The target was protein S100 from Pteropodinae, a group of fruit bats, and the sequence used may represent just one domain of it. Its binding site combined a largely nonpolar helical surface with a neighbouring loop that carried acidic side chains. The binder was a nanobody, with three variable loops, CDR1 to CDR3, on a supporting framework.

Target sequence: MSELEKAVVALIGVFHQYSGREGDKHKLKKSELKELLSNELPHFLEEIREQEAVDKVMEALDLDGDGECDFREFMAFVAMVTTACHEFFEQE

Starting nanobody: QVQLQESGGGLVQPGGSLRLSCIASGRVSFILAVGWFRQVPGKERTFVSGIWWGEPVSYYVNSVKGRFTISRDRAKNTVYLQMNSLKPEDTAVYYCAALTLLGLETYWGQGTQVTVSS

Co-folded model of the target and the binder:
């Protein structure tokens, strides 16, 4: 499996792992999002101590205002972060 | 709201070394990446080196590979650039930068002058 294919499978798998715990198994609620960020991005983020940070991430992701994050919204988040990091590490 | 303060610039002869430091303060909990950029008068600011804040994986522009080393100390909220084998073309104002998760914005320091001249 190519590196790109591995990345696609990993994104889907991570989302499902956290969204499948409670309530709507196709959406992340704030508590599931907090766990996802804490467990899967610990090396990008030093630590998430403030509920305000989780609230702001959910607010940015929650396009329909239902307080939850679906897979499309999750992918938009990944795209935004990846693009910002790519631009920051811009090379010759 | 991240504030960055650079230090360590100066005048050095070709072949010499300098170590730049940058201390971050404010809302530092959301830093994703930190790095160094440089600007020669009349030109755009360009990337020199960057490092992930959580994972110490670093990147370098080709012209400094093998001569410059970026590192960071998360406990001190500090990023460093060790510059060895300096050349006149390394002369520039060096800026520290931090990319944050909140707003996906880059914050900049005020810059420190590095001059390589005999």
């Amino acid at each position: 499996m190519s590196e790109l294919e591995k990345a696609v499978v990993a994104l889907i798998g991570v989302f499902h792992q956290y969204s499948g715990r409670e309530g709507d198994k196709h959406k992340l609620k704030k508590s599931e999002l907090k766990e996802l960020l804490s467990n899967e991005l610990p090396h990008f983020l030093e630590e998430i101590r403030e509920q305000e940070a989780v609230d702001k991430v959910m607010e940015a992701l929650d396009l329909d205002g239902d307080g939850e994050c679906d897979f499309r919204e999750f992918m938009a988040f990944v795209a935004m972060v990846t693009t910002a990091c790519h631009e920051f590490f811009e090379q010759e | 709201q991240v504030q960055l303060q650079e230090s360590g610039g100066g005048l050095v002869q070709p072949g010499g070394s300098l170590r730049l430091s940058c201390i971050a303060s404010g809302r530092v909990s959301f830093i994703l990446a930190v790095g160094w950029f440089r600007q020669v008068p009349g030109k755009e600011r360009t990337f020199v080196s960057g490092i992930w804040w959580g994972e110490p994986v670093s990147y370098y522009v080709n012209s400094v590979k093998g001569r410059f080393t970026i590192s960071r100390d998360r406990a001190k909220n500090t990023v460093y650039l060790q510059m060895n084998s300096l050349k006149p073309e390394d002369t520039a104002v060096y800026y520290c930068a931090a990319l944050t998760l909140l707003g996906l914005e880059t914050y900049w320091g005020q810059g420190t002058q590095v001059t390589v001249s005999s």

Every target–binder complex was a computed model, and every binding outcome a prediction rather than a measurement. Residues were numbered sequentially along each chain, not by an antibody scheme, and edited positions always belonged to the binder. Each mutant was built from, and compared with, the best design so far, called the working design.

The first mutant carried L to M at position 99 in CDR3, where the leucine had packed against the target's A84, C85 and F88. The predicted effect was a looser hold on the target. No reliable bound arrangement emerged. Methionine is also hydrophobic, so the compact, branched shape of leucine may have mattered here.

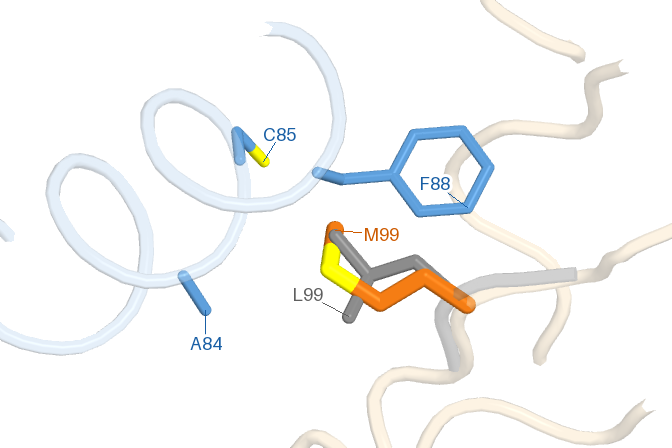
L to M at position 99 near the target's A84, C85 and F88, with the old side chain gray, the new one orange and target residues blue, as in all close-ups. Throughout, dashed lines are the polar contacts of just the one model drawn; a bond that most other predictions lack is treated as absent in the text.

The edit S to G at position 29 in CDR1 removed a side chain from a residue that only grazed the target's E46 and E47. Predicted affinity held steady. The glycine stayed similarly peripheral, suggesting that the serine had contributed little. Elsewhere, the binder's G54 lost its backbone hydrogen bond to the target's H43, and its R27 came near the target's like-charged K56.

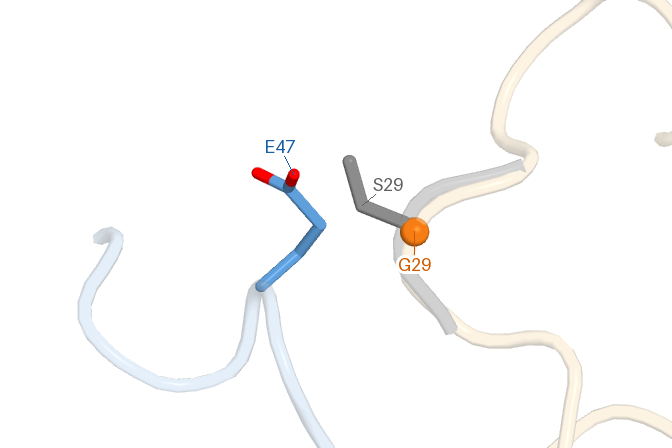
S to G at position 29, beside the target's E47.

Next came L to F at position 101 in CDR3, where the leucine rested on the target's L45 and F77. Modelled binding was preserved. The ring kept both partners and also reached the target's I48 and V57. This hydrophobic patch apparently had room for a larger group, although the added contact brought no clear gain and the edit was not kept.

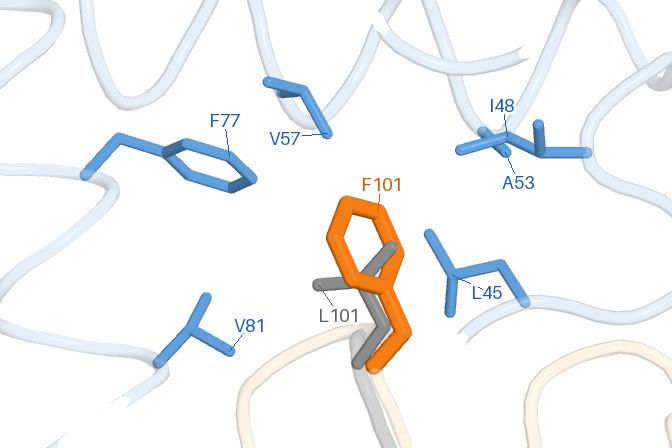
L to F at position 101, among the target's L45, I48, V57 and F77.

The same leucine, lying against the target's L45 and F77, was then changed by L to E at position 101. The target was expected to be bound worse than by the working design. The complex could not be modelled with confidence. Burying a carboxylate among nonpolar groups costs it its surrounding water, which was the likely problem.

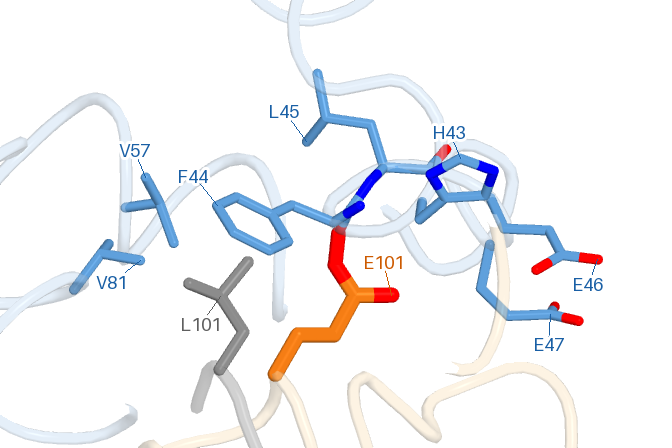
L to E at position 101, near the target's F44, L45, E46 and V81.

One mutant combined S to T at position 29, F to P at position 30 and G to H at position 35, all in CDR1, with E to D at position 55 in CDR2. On the target, S29 had skimmed E46 and E47, F30 had packed on A53, G35 had brushed F88, and E55 had made a backbone hydrogen bond with H43. This form was predicted to perform worse than the working design. Its placement was uncertain. Proline could have distorted the loop, or histidine crowded the interface, but no edit was isolated.

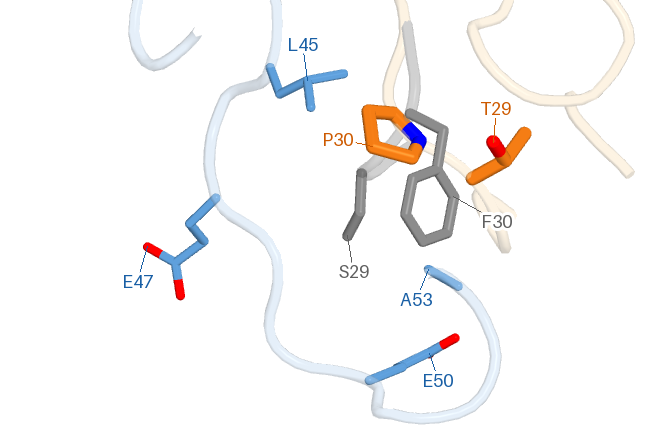
F to P at position 30 and S to T at position 29, laid onto the earlier design's pose near the target's L45, E47, E50 and A53.

The following edit was F to W at position 30, whose ring had lain on the target's A53. The modelled hold was neither tighter nor looser. Tryptophan retained that contact and added the target's I48, so there seemed to be space here but little reward for filling it.

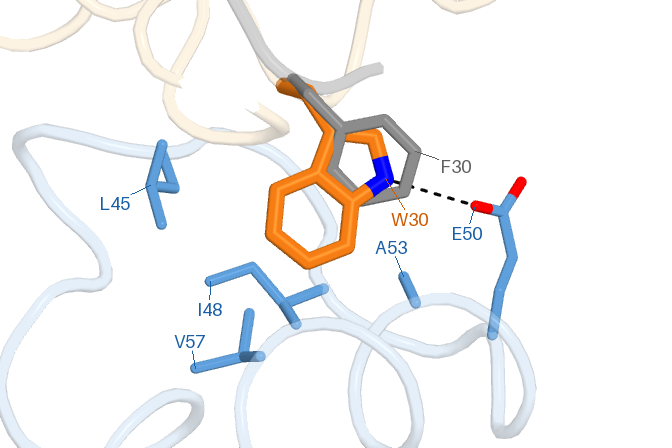
F to W at position 30, near the target's I48 and A53.

With G to L at position 50 in CDR2, a side chain was added where the glycine had only just reached the target's F89. Predicted affinity fell, and no dependable complex was obtained. Leucine may have occupied space needed by that ring or by neighbouring binder residues.

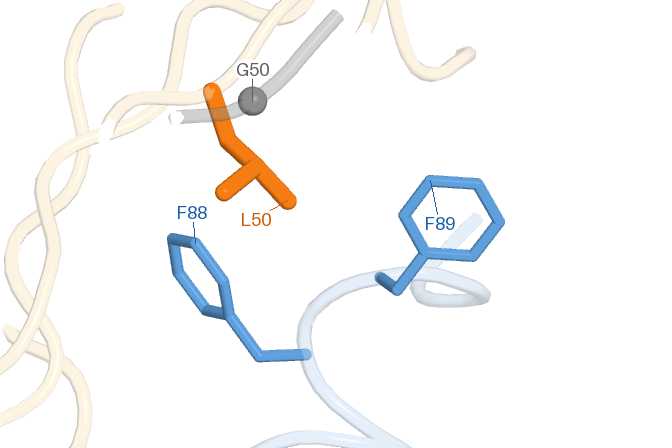
G to L at position 50, beside the target's F88 and F89.

The edit I to V at position 31 in CDR1 shortened a residue in marginal contact with the target's F44. Computed binding was essentially unchanged. Valine made equally faint contact, so the missing carbon had probably done little at the interface.

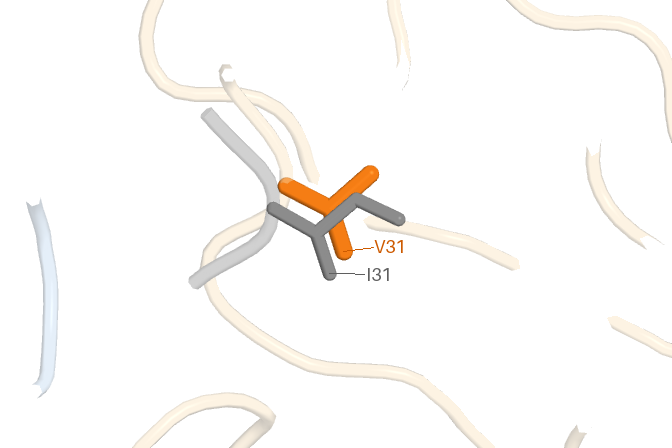
I to V at position 31, with no target residue close enough to be drawn.

At the base of CDR3, A to W at position 97 replaced a methyl group that packed against the target's F88. The models suggested that the target would be bound less well than by the working design. They gave no trustworthy arrangement, plausibly because a double ring could not fit where alanine had already made contact.

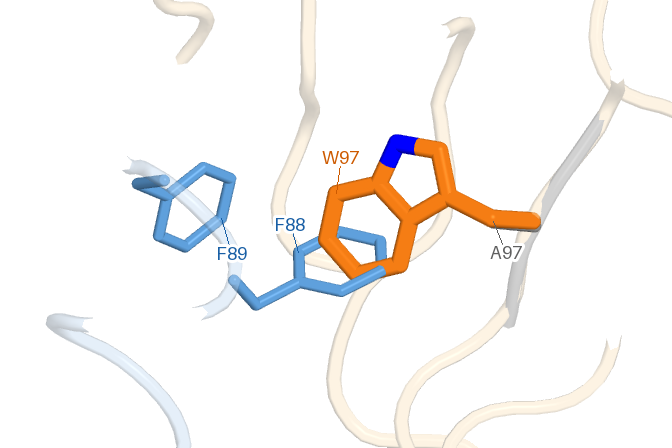
A to W at position 97, laid onto the earlier design's pose beside the target's F88 and F89.

Another mutant joined F to L at position 30, A to M at position 33, L to R at position 101 and L to Y at position 104. The old residues had packed, respectively, on the target's A53; F88 and F89; L45 and F77; and M80, V81 and A84. In prediction, this form performed worse than the working design, and its bound position was unresolved. Charge at 101 was a suspect, as with glutamate, but extra bulk at 33 or 104 could also have been responsible.

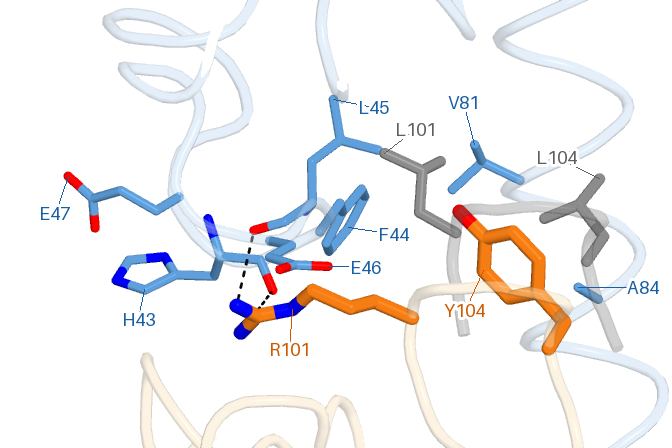
L to R at position 101 and L to Y at position 104, near the target's F44, L45, V81 and A84.

Then S to G at position 29 and L to F at position 101 returned, together with F to N at position 30 and G to R at position 54 in CDR2. On the target, S29 had grazed E46 and E47, L101 had rested on L45 and F77, F30 had packed on A53, and G54 had shared a backbone hydrogen bond with H43. The predicted hold was far tighter, and this mutant became the working design, with all four edits carried forward.

The binder's R54 now packed on the target's H43 and E46 and formed a salt bridge with E46, whose backbone also hydrogen-bonded to that of G29. The binder's F101 nestled among the target's L41, F44, L45, F77 and V81, while N30 only brushed L45. Nearby, the binder's L32 gained the target's C85, L102 moved from the target's K56 to A53, and R27 lost its salt bridge to the target's E50. A positive charge beside the acidic loop and fuller hydrophobic packing were plausible contributors. However, the edits at 29 and 101 had made little difference alone and the other two were never tested singly, so the credit belonged to the combination.

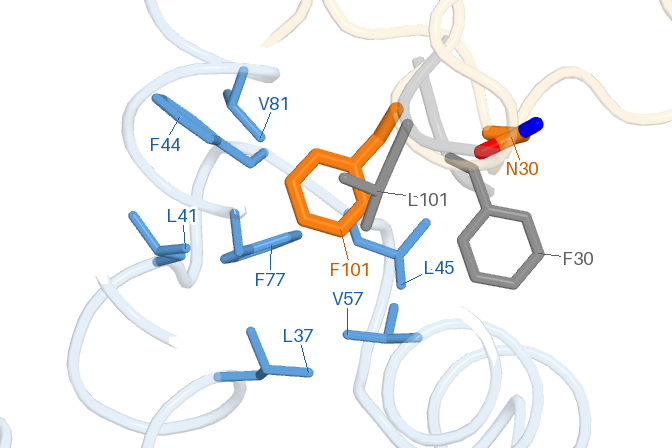
L to F at position 101 and F to N at position 30, with the target's L41, F44, L45, F77 and V81.

On this new background came G to D at position 35, I to S at position 51, A to G at position 97 and L to Y at position 102. The first two residues had lightly touched the target's F88 and F89, respectively, while the others had packed on its F88 and A53. Predicted affinity fell sharply, and no convincing complex formed. Lost packing, a charge near F88 or a disturbed nanobody core could each have contributed.

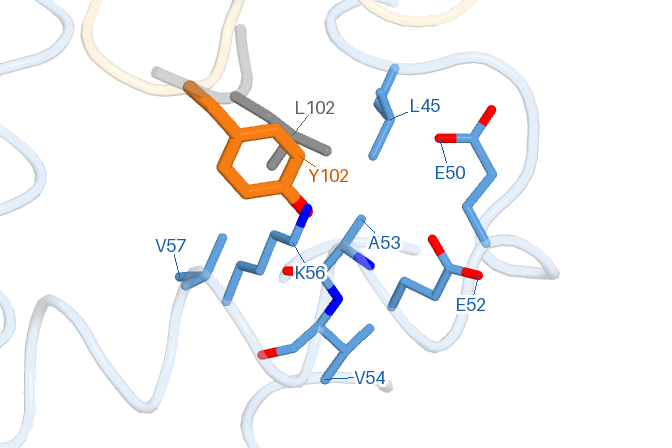
L to Y at position 102, laid onto the earlier design's pose near the target's L45, E52, A53 and K56.

The edit R to K at position 54 replaced the arginine that lay against the target's H43 and salt-bridged its E46. Modelled binding was preserved, and the working design stayed as it was. Lysine lacked that bridge but packed on E46 and hydrogen-bonded to the target backbone at F44 and E46. The binder's G29 lost its hydrogen bond, while its R74 gained a salt bridge to the target's E47. Either long, basic side chain seemed to suit this loop.

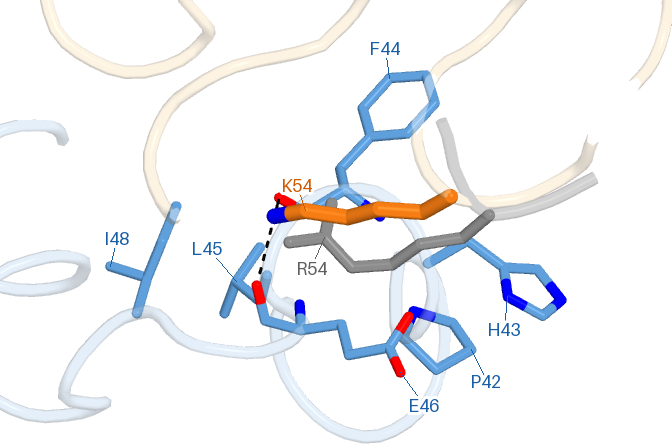
R to K at position 54, beside the target's H43, F44 and E46.

A further mutant carried N to F at position 30, A to I at position 33, G to N at position 50 and F to T at position 101. On the target, N30 had brushed L45, A33 had packed on F88 and F89, G50 had grazed F89, and F101 had filled the patch around L45 and F77. The target was expected to be bound far worse than by the working design. No credible placement was found. Threonine may have left that patch underfilled while 33 and 50 became crowded, though these effects could not be separated.

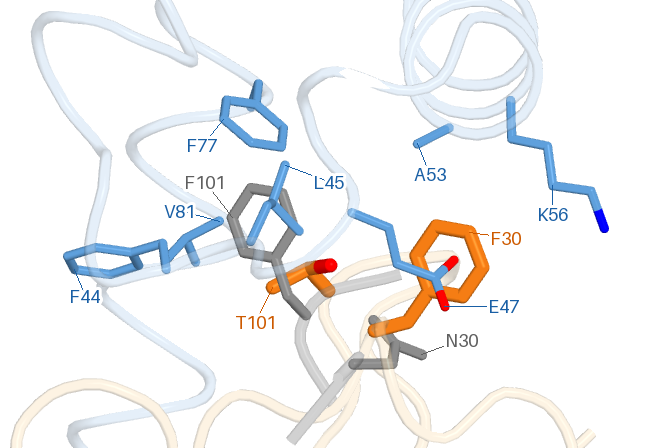
F to T at position 101 and N to F at position 30, near the target's F44, L45, A53, F77 and V81.

Next, L to D at position 32 and A to V at position 33 accompanied A to T at position 97 and L to G at position 104. The leucine at 32 had packed on the target's F44 and C85, both alanines on its F88, with A33 also meeting F89, and the leucine at 104 on its M80, V81 and A84. This form was computed to perform far worse than the working design, without a reliable bound arrangement. Stripping out hydrophobic packing while enlarging the alanines offered a likely, but shared, explanation.

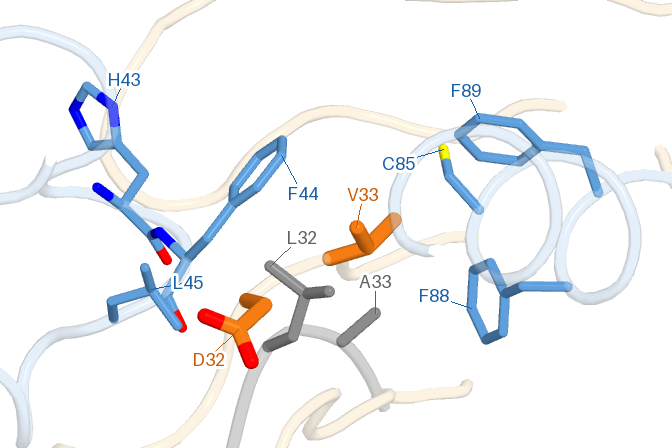
L to D at position 32 and A to V at position 33, near the target's F44, C85, F88 and F89.

The edit E to L at position 55 replaced a glutamate that hydrogen-bonded to the target's H43 and packed against it. The predicted hold was tighter, and the edit entered the working design. Leucine kept the packing without the hydrogen bond, and the binder's R74 lost a salt bridge to the target's E46. The contacts alone did not explain the gain. Perhaps removing a negative charge near the acidic loop outweighed those losses.

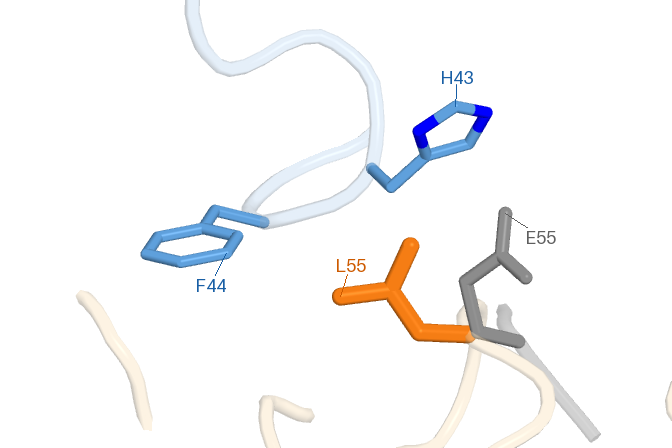
E to L at position 55, beside the target's H43 and F44.

With L to R at position 99, a charge replaced the leucine seated on the target's A84, C85 and F88. Predicted affinity fell steeply. Arginine still packed on A84 and F88 and hydrogen-bonded to the backbone of A84, but it lost C85. The new bond probably could not repay the cost of putting a charge on this nonpolar surface. As with methionine, a longer, unbranched chain seemed a poor substitute for leucine.

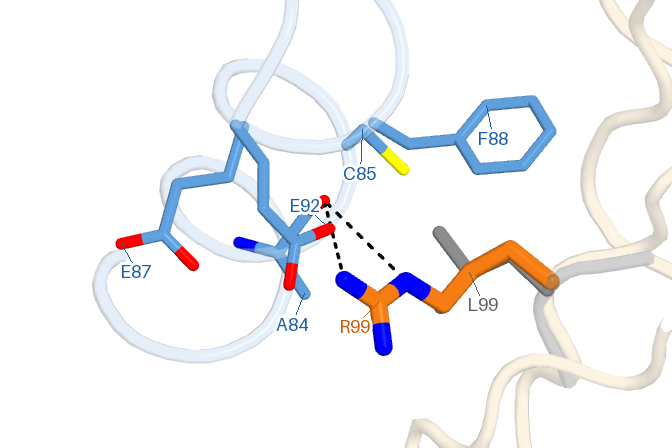
L to R at position 99, near the target's A84, C85, E87 and F88.

The edit G to S at position 29 restored the original residue where glycine made a backbone hydrogen bond with the target's E46. Computed binding was preserved, and the working design kept its glycine. Serine made the same bond and also packed on E46. Because the bond used the backbone, either small residue could apparently supply it.

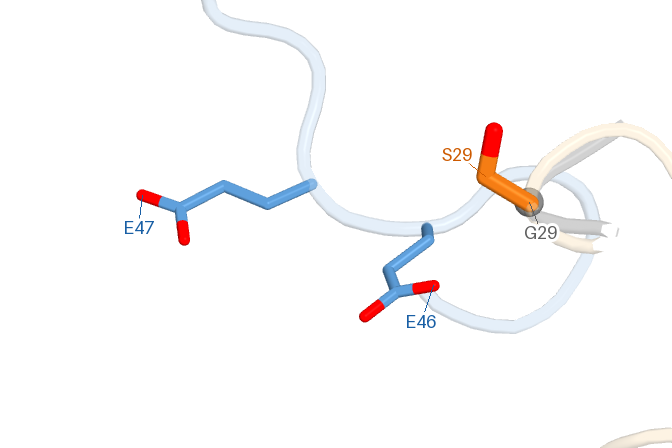
G to S at position 29, beside the target's E46 and E47.

The best design overall therefore carried S to G at position 29, F to N at position 30, G to R at position 54, E to L at position 55 and L to F at position 101. It was predicted to bind far better than the starting nanobody, with moderate confidence in the modelled interface.

Final nanobody: QVQLQESGGGLVQPGGSLRLSCIASGRVGNILAVGWFRQVPGKERTFVSGIWWRLPVSYYVNSVKGRFTISRDRAKNTVYLQMNSLKPEDTAVYYCAALTFLGLETYWGQGTQVTVSS

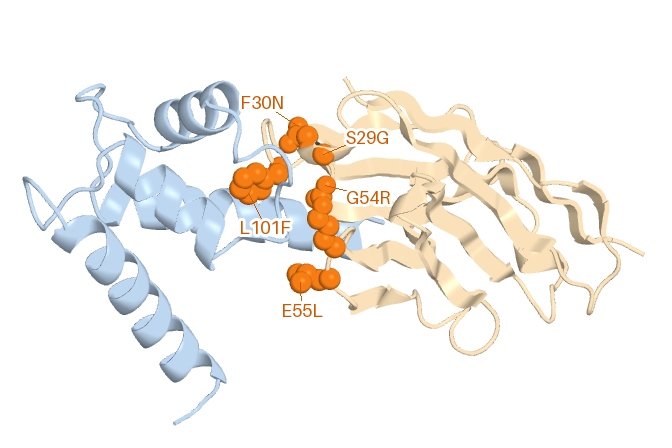
The whole final complex, with the target pale blue, the binder pale orange and side chains that differ from the start as orange spheres.

Overall, the predictions favored a closely fitted hydrophobic centre. On the binder, that meant leucine at 99 against the target's A84, C85 and F88, and leucine or phenylalanine at 101 against its L45 and F77. Leucines at 32 and 104 extended this surface, though they were changed only in groups. Around the target's F88 and F89, the preferred design kept small residues at 33, 35, 50 and 97, alongside the binder's untested aromatics F37, F47, W52 and Y59.

Beside the target's loop from H43 to E47, the predictions favored a small residue at 29 for backbone hydrogen bonding, arginine or lysine at 54, and leucine over glutamate at 55. Positions 30 and 31 tolerated some variation. The things to avoid, by these predictions, were charge at 99 or 101, methionine at 99, and bulk at 50 or 97.